Designing a minibinder against a Variovorax cytochrome c domain-containing protein

The target is a cytochrome c domain-containing protein from Variovorax, possibly just one domain of it. Its sequence is: MALALATALAAGLAWRGWREPAVPASVARGARLFDGTEPLAGTLSGHSAPLPVAATRCTQCHAGPGKSTAAASNFAPPLDRRQLREARPRRGGPPVAYEQASFCRTLRTGVDPAHIVLPRAMPRFDADDGQCAALWDYLTQGLPE

The starting design is a 63-residue minibinder: NPLKGVPYEILEEERHDDNPDWYYVLLKVRTPDGKVYYIINFYDYDDPSGEPDEVVVPIDPNA

In silico complex, binder last:
């Protein structure tokens, strides 16, 4: 009895551990967009030709959540909730926090919340609202605004 | 730069010059170990000094 219950509890906890921490669907999609498993179309600023899919993977240049380092770079900063949600100076501009709307605008236009143009090596992405929201959820792990 | 000092073979080369201030060249290359990369070289029209900014991307994300 006690051994069987302990075995069932351990199996249930292991199964819950495999399914938990269950990642919300939006966050899981954001992870796939970030590593390029779900491709995201992009171009370089002022050009019309689509980049090859390999060149649009965020992970090629950015460290994602849980990989934050002190190696700050406006060229390819690490991306996580702190880097995005805190009001931080970027590219010599004033401290401004990202919000989902400004994050999406930056992805599409290459203009950050302080109205500074991103480096030319950062693609401008053709992300719909769902793709952009998923990336935002993944990068901030669904934390409240 | 994973390709620093590596003698690679250029498989494809495309110039993209829609932007009036700068252009880029997209190279597809193969290294001696058989891996394939894209190289994006960024050039300014008014400073063609020959040291372009460069981004190197493996075609296989697990390479």

The site takes in the target's loop residues Leu44 to Ala49, Leu51, Pro52, Arg57, Arg120 and Ala121, along with the helical residues Ala54, Ala55 and Gln60. The binder faces it with four strands and their adjoining loops. Nothing here comes from an assay; all structures and binding effects are a model's predictions. Each design is made from, and compared with, the best so far, called the working design.

Does D18N damage binding, given that the binder's loop residue Asp18 rests on target His47 and hydrogen-bonds to the backbone and side chain of Ser48? It does; predicted binding suffers, and the substitution is dropped. Asn18 still touches His47, but the bonds to Ser48 disappear, as does a backbone bond between binder Asn19 and target Gly46. An amide probably cannot replace the carboxylate as a hydrogen-bond acceptor here.

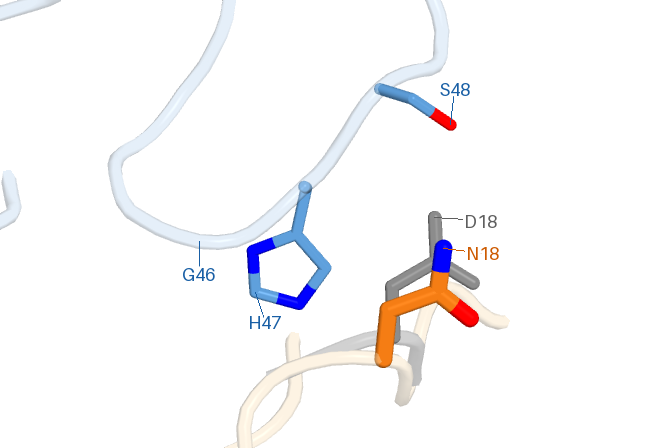
D18N is shown near Gly46, His47 and Ser48, with the old side chain gray, the new one orange and target residues blue. In every panel, a dashed line is a polar contact in that particular model; the text goes by what most predictions agree on, which may be fewer bonds.

Is it true that D18Y, W22Y and P61R together make a poorer binder? Asp18 holds target Ser48, Trp22 lies against Leu44, Ser45, His47 and Arg120, and Pro61 meets Arg57. Yes, predicted binding is far poorer, and the model cannot place the binder reliably. Losing the Asp18 carboxylate may contribute, but no substitution can be singled out.

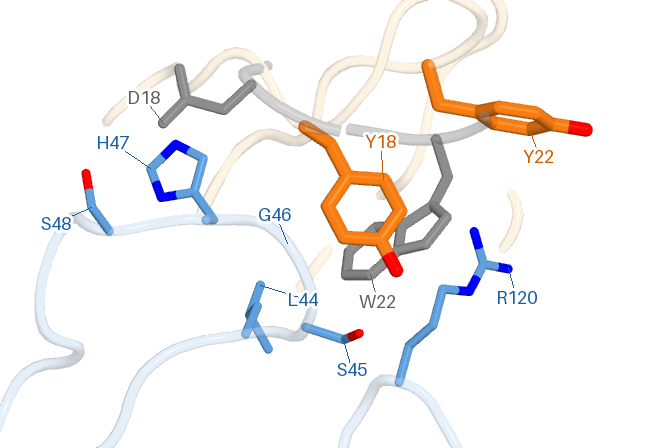
D18Y and W22Y appear with target Leu44, His47, Ser48 and Arg120.

Is the binder worse after N19D, where loop residue Asn19 touches target Gly46 and His47 and bonds to the backbones of Ser45 and Gly46? No, it is predicted to bind better, and this becomes the working design. Asp19 keeps only the Gly46 contacts. Elsewhere, binder His16 gains contact with target Ala49, Ser49 with Arg120 and Glu51 with Pro119, while Trp22 leaves Ser45 and Asp53 loses its salt bridge to Arg120. The benefit may come from this resettling of the interface.

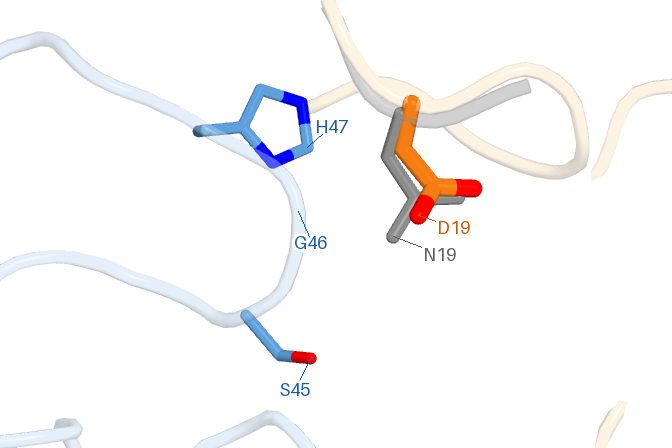
N19D is shown beside target Ser45, Gly46 and His47.

Would L26Q with P58E strengthen the grip? Leu26, on the binder's second strand, sits against target Pro52, while Pro58, on the fourth, touches Gln60 and bonds through its backbone to Arg57. No, the predicted grip weakens greatly, and no dependable complex emerges. Glutamine may suit the nonpolar Pro52 ring poorly, and removing the binder's proline may loosen the backbone facing Arg57.

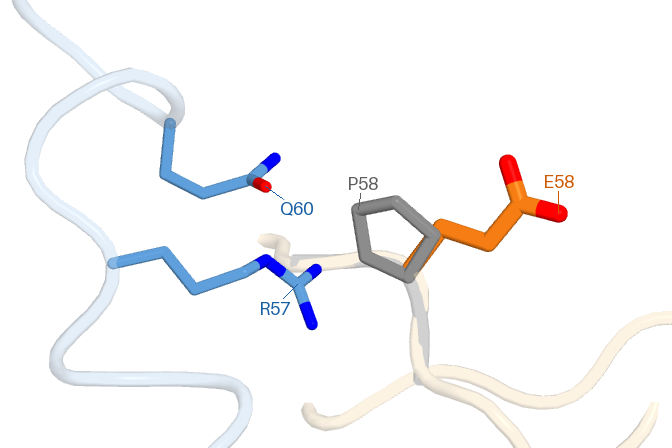
P58E is overlaid on the earlier design's pose near target Arg57 and Gln60.

Would F42M and I59V likely compromise the hold? Phe42, on the binder's third strand, contacts target Leu44, Arg120 and Ala121, and the backbone of loop residue Ile59 bonds to Arg57. Unlikely; the predicted hold tightens, and both are carried forward. Met42 gives up Leu44, keeps the others and adds a backbone bond to Arg120, while Val59 preserves the Arg57 bond. Binder Asp53 regains its salt bridge as Ser49 and Glu51 let go of the target. Flexible methionine may fit better beside Arg120, though its effect cannot be separated from valine's.

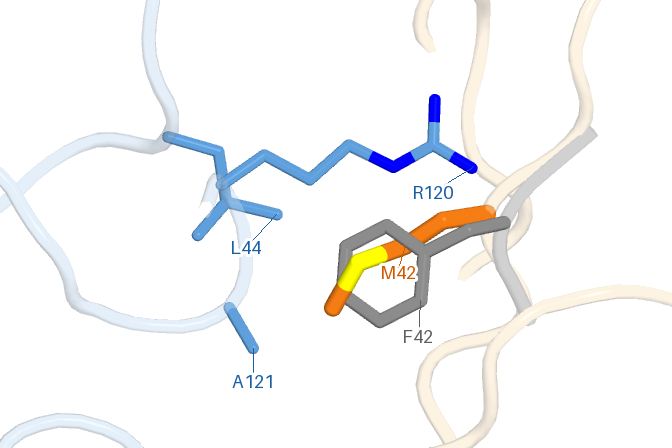
F42M appears with target Leu44, Arg120 and Ala121.

Does V57L harm binding, when Val57 on the binder's fourth strand nestles against target Ala54, Ala55 and Gln60? It doesn't; predicted binding is about the same, and the working design keeps valine. Leu57 loses Ala54, while binder Pro58 gains a backbone bond to Gln60, changes that may offset each other.

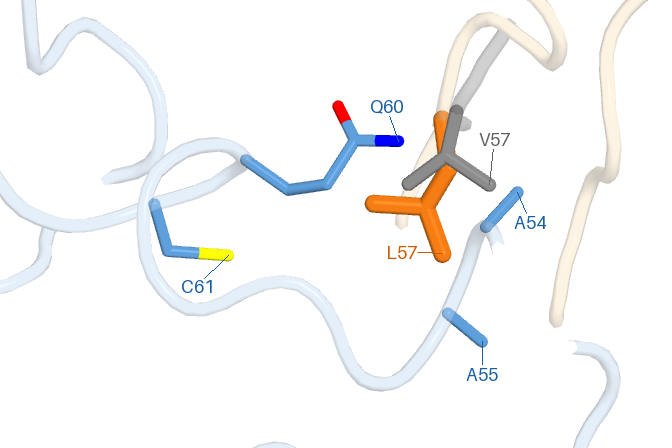
V57L is shown among target Ala54, Ala55, Gln60 and Cys61.

Should a design with E14K, D18E and E54T be expected to bind more poorly? The binder's strand residues Glu14 and Glu54 have no lasting target contact, whereas Asp18 engages His47 and Ser48. Yes, predicted binding is much poorer, and the binder's position is uncertain. Glutamate keeps the charge at position 18 but may be too long to bond with Ser48, although the other substitutions could also matter.

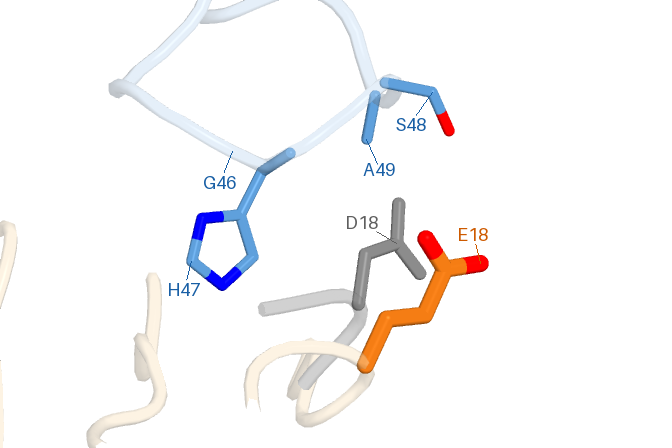
D18E is laid onto the earlier pose beside target Gly46 to Ala49.

Is this a worse binder after I40N, M42F and Y43M, all on its third strand? Ile40 grazes target Leu44, Leu51 and Ala55, Met42 meets Arg120 and Ala121, and Tyr43 just reaches Arg120. Yes, it is far worse in the model, with no trustworthy arrangement to inspect. One possible cause is that polar asparagine now faces a nonpolar patch.

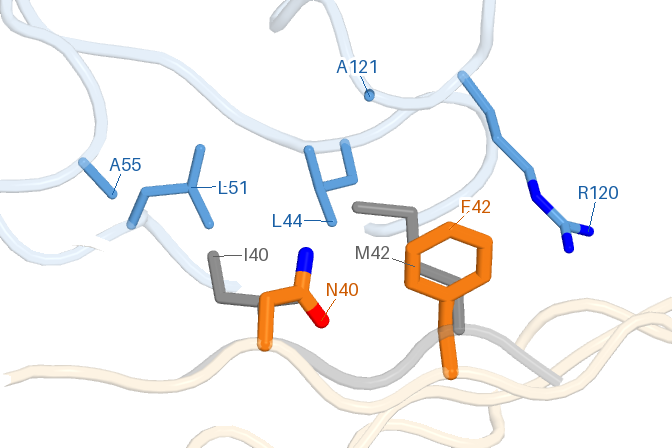
M42F and I40N are overlaid on the earlier pose with target Leu44, Leu51, Ala55 and Arg120.

Would H16L, Y43W and P58Y give a firmer grip? His16, on the binder's first strand, touches target Ala49 and makes a backbone bond to His47, Tyr43 brushes Arg120, and Pro58 bonds to Arg57. No, the computed grip is far weaker, and the binder finds no clear placement. Backbone bonds need no particular side chain, but these replacements might disturb the shape that presents them.

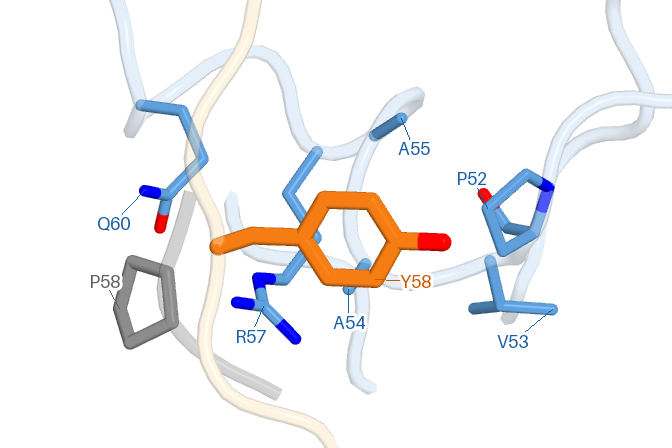
P58Y is laid onto the earlier pose near target Pro52, Ala54, Arg57 and Gln60.

Are Y43I and P58F likely to compromise the hold, with Tyr43 at the edge of target Arg120 and Pro58 bonded to Arg57? Yes, the predicted hold is much weaker. Ile43 makes no lasting contact, and Phe58 only skims Ala54, Arg57 and Gln60. Neither Phe58 nor its neighbour Val59 bonds to Arg57, which suggests that proline's rigid ring helps position this stretch of backbone, although Y43I may share the blame.

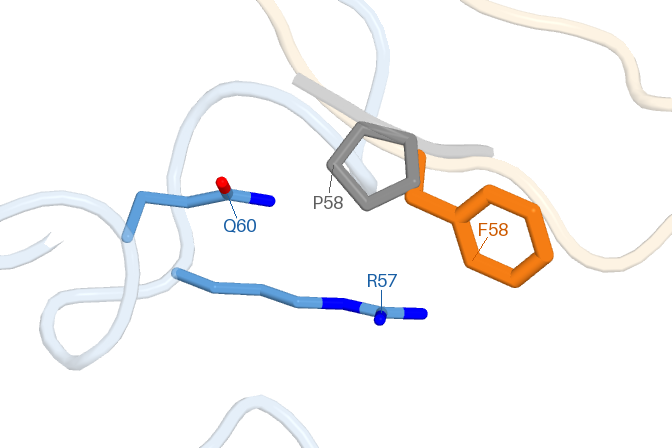
P58F appears beside target Arg57 and Gln60.

Do P2L, K4D and E54T damage binding? Pro2 and Lys4 lie in the binder's opening loop and Glu54 on its fourth strand, none in steady touch with the target. They don't; predicted binding improves, and all three join the working design. The new residues also stay off the target, so contacts do not explain the gain.

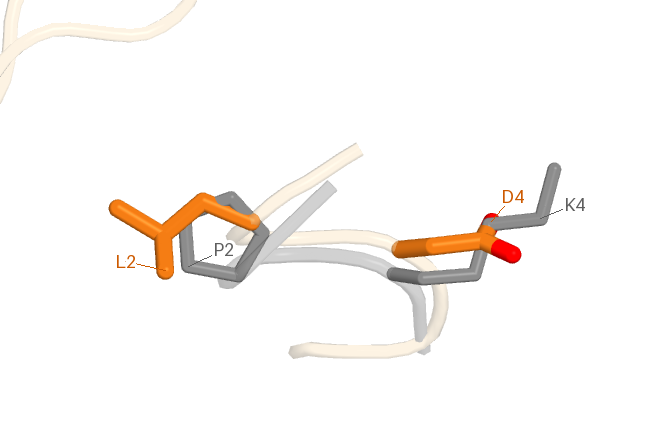
P2L and K4D are shown with no target residue near enough to draw.

Is it fair to expect poorer binding from Y38I with D53T? Tyr38, on the binder's third strand, covers target Pro52 and Ala54, and Asp53, on the fourth, pairs with Arg120. Yes, predicted binding falls sharply, leaving no reliable complex. A broad aromatic face and a negative charge are removed together, and either loss could be responsible.

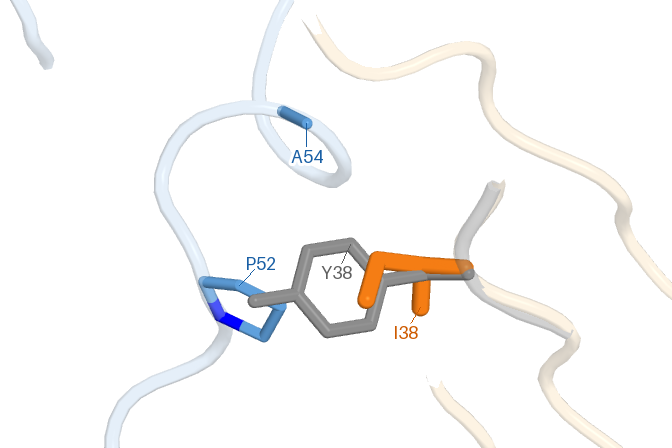
Y38I is overlaid on the earlier pose with target Pro52 and Ala54.

Is the binder worse after Y24H, L26F and D53P? On its second strand, Tyr24 leans on target Leu44 and His47 and Leu26 on Pro52, while Asp53 bridges to Arg120. Yes, it is predicted to be far worse, and its contacts cannot be read with confidence. Proline removes the charge and may distort the fourth strand, and the other substitutions may spoil a close fit.

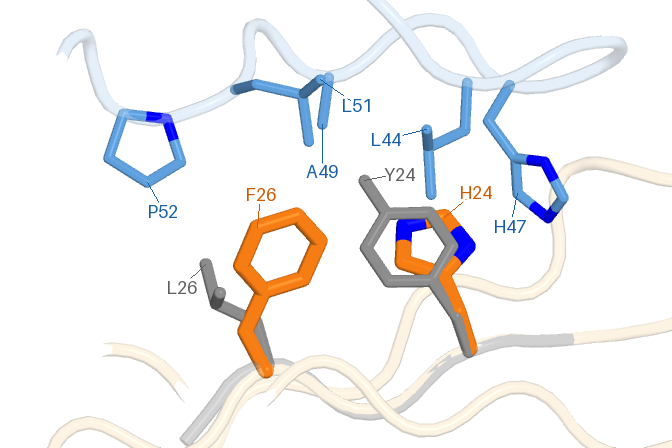
Y24H and L26F are laid onto the earlier pose near target Leu44, His47 and Pro52.

Would H16Y, D18G and V59A strengthen the grip? Binder His16 and Asp18 hold the target from His47 to Ala49, and the Val59 backbone bonds to Arg57. No, the predicted grip is much weaker, with no convincing binding position. Glycine has no side chain to offer Ser48, a plausible part of the cause.

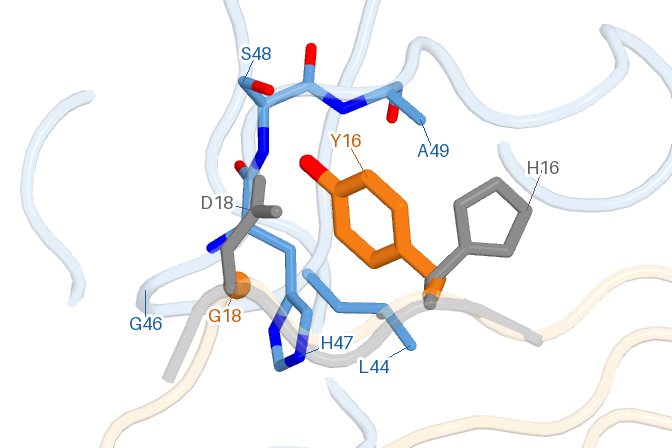
H16Y and D18G are overlaid on the earlier pose beside target His47, Ser48 and Ala49.

Would H16W and V57H likely loosen the hold, given that His16 meets target His47 and Ala49, and Val57 meets Ala54, Ala55 and Gln60? Yes, the model predicts a large loss and leaves the complex in doubt. Tryptophan may crowd the target loop, and polar histidine may suit the alanines less well than valine or leucine does.

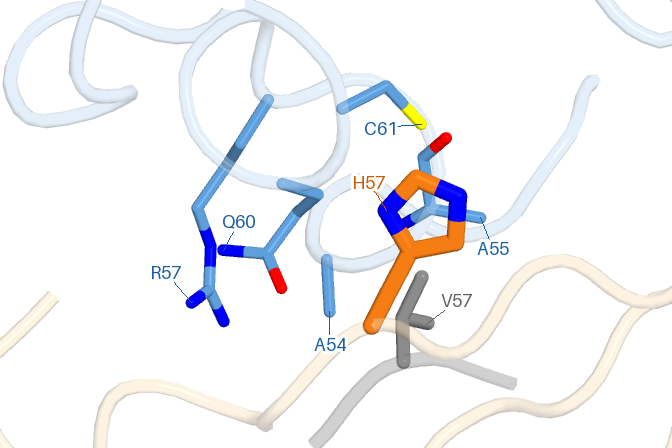
V57H is shown with target Ala54, Ala55, Arg57 and Gln60.

Do M42F, P48D and P61F hurt binding? Met42 lies against target Arg120 and Ala121, and in the binder's loops Pro48 has no regular partner while Pro61 rests on Arg57. They do; predicted binding suffers. Phe42 keeps methionine's partners and recovers Leu44, but neither Asp48 nor Phe61 holds a contact. The lost packing on Arg57 may matter, as may the return to phenylalanine at position 42.

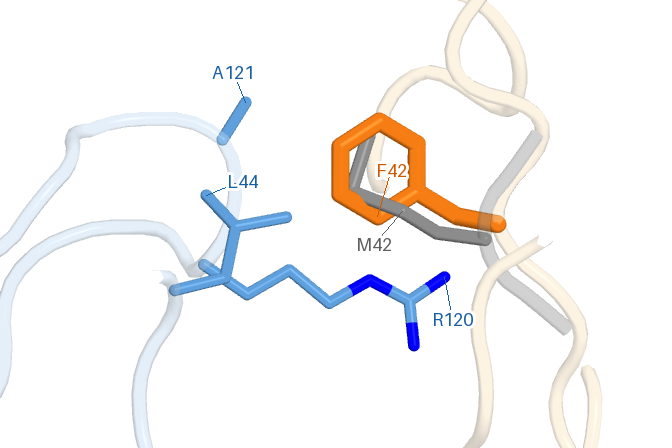
M42F appears with target Leu44, Arg120 and Ala121.

Is it true that L26I, I40V and D44E make for poorer binding? Binder Leu26 touches target Pro52, Ile40 lightly meets Leu44, Leu51 and Ala55, and Asp44, on the third strand, forms a salt bridge with Arg120. Yes, predicted binding is far poorer, and the model settles on no firm placement. Each substitution preserves chemical character, so side-chain length or branching probably matters at one or more of these positions.

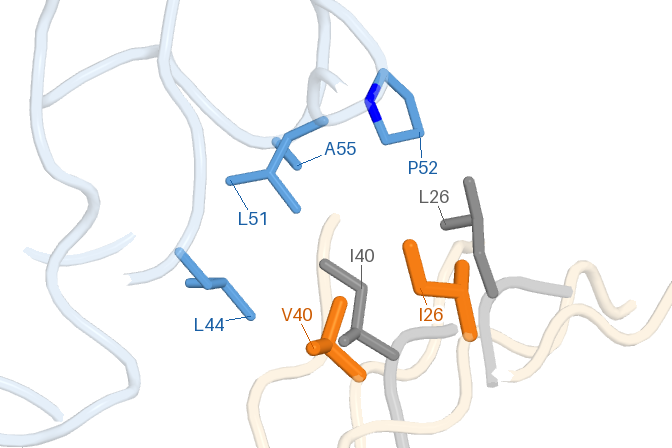
I40V and L26I are shown near target Leu44, Leu51, Pro52 and Ala55.

Is the binder worse after D18M and V59M, where Asp18 engages target His47 and Ser48, and Val59 bonds to Arg57? Yes, it is predicted to bind far worse, and where it sits is unclear. Methionine cannot reproduce aspartate's hydrogen bonds, a likely cause, though V59M may add to the loss.

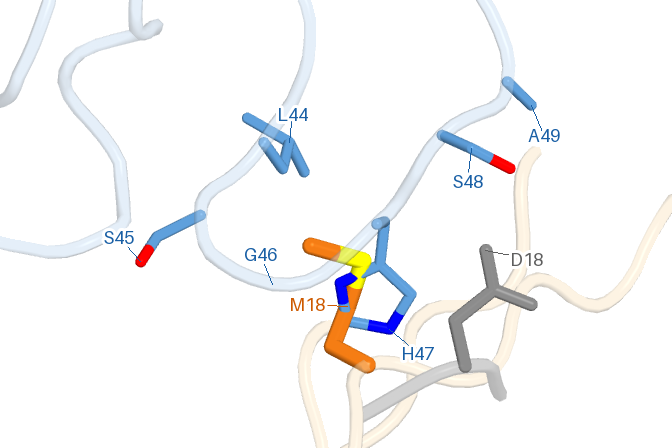
D18M is laid onto the earlier pose beside target Leu44 to Ala49.

The best design overall carries P2L, K4D, N19D, F42M, E54T and I59V. It is predicted to bind far better than the start, through a confidently modelled interface. Its sequence is: NLLDGVPYEILEEERHDDDPDWYYVLLKVRTPDGKVYYIINMYDYDDPSGEPDTVVVPVDPNA

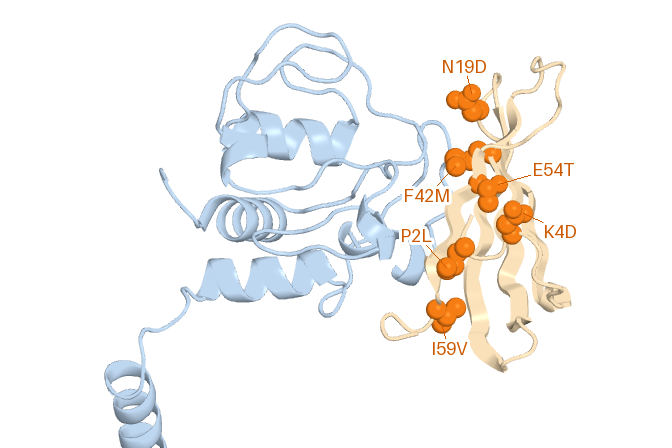
The whole final complex shows the target in pale blue and the binder in pale orange, with side chains that differ from the start as orange spheres.

What does this target want from a binder? Along the target loop from Gly46 to Ala49, the predictions favor the binder's His16, Asp18 and Asp19. The aspartates have the clearest support, since each is preferred to asparagine in a single substitution, and every design that replaces Asp18 fares worse.

Across the strands, the favored design lays Trp22 and Tyr24 on target Leu44 and His47, and Leu26 and Tyr38 on Pro52. It surrounds target Arg120 with Trp22, Met42 and the negative charges of Asp44 and Asp53. Position 57 accepts nonpolar valine or leucine beside target Ala55, while the backbones of Pro58 and Val59 and the ring of Pro61 hold target Arg57.

The predictions argue against removing the short carboxylate at 18, replacing Pro58, or putting polar side chains at 26, 40 or 57. Only the first of these is tested in isolation, so the others are cautions drawn from combined substitutions.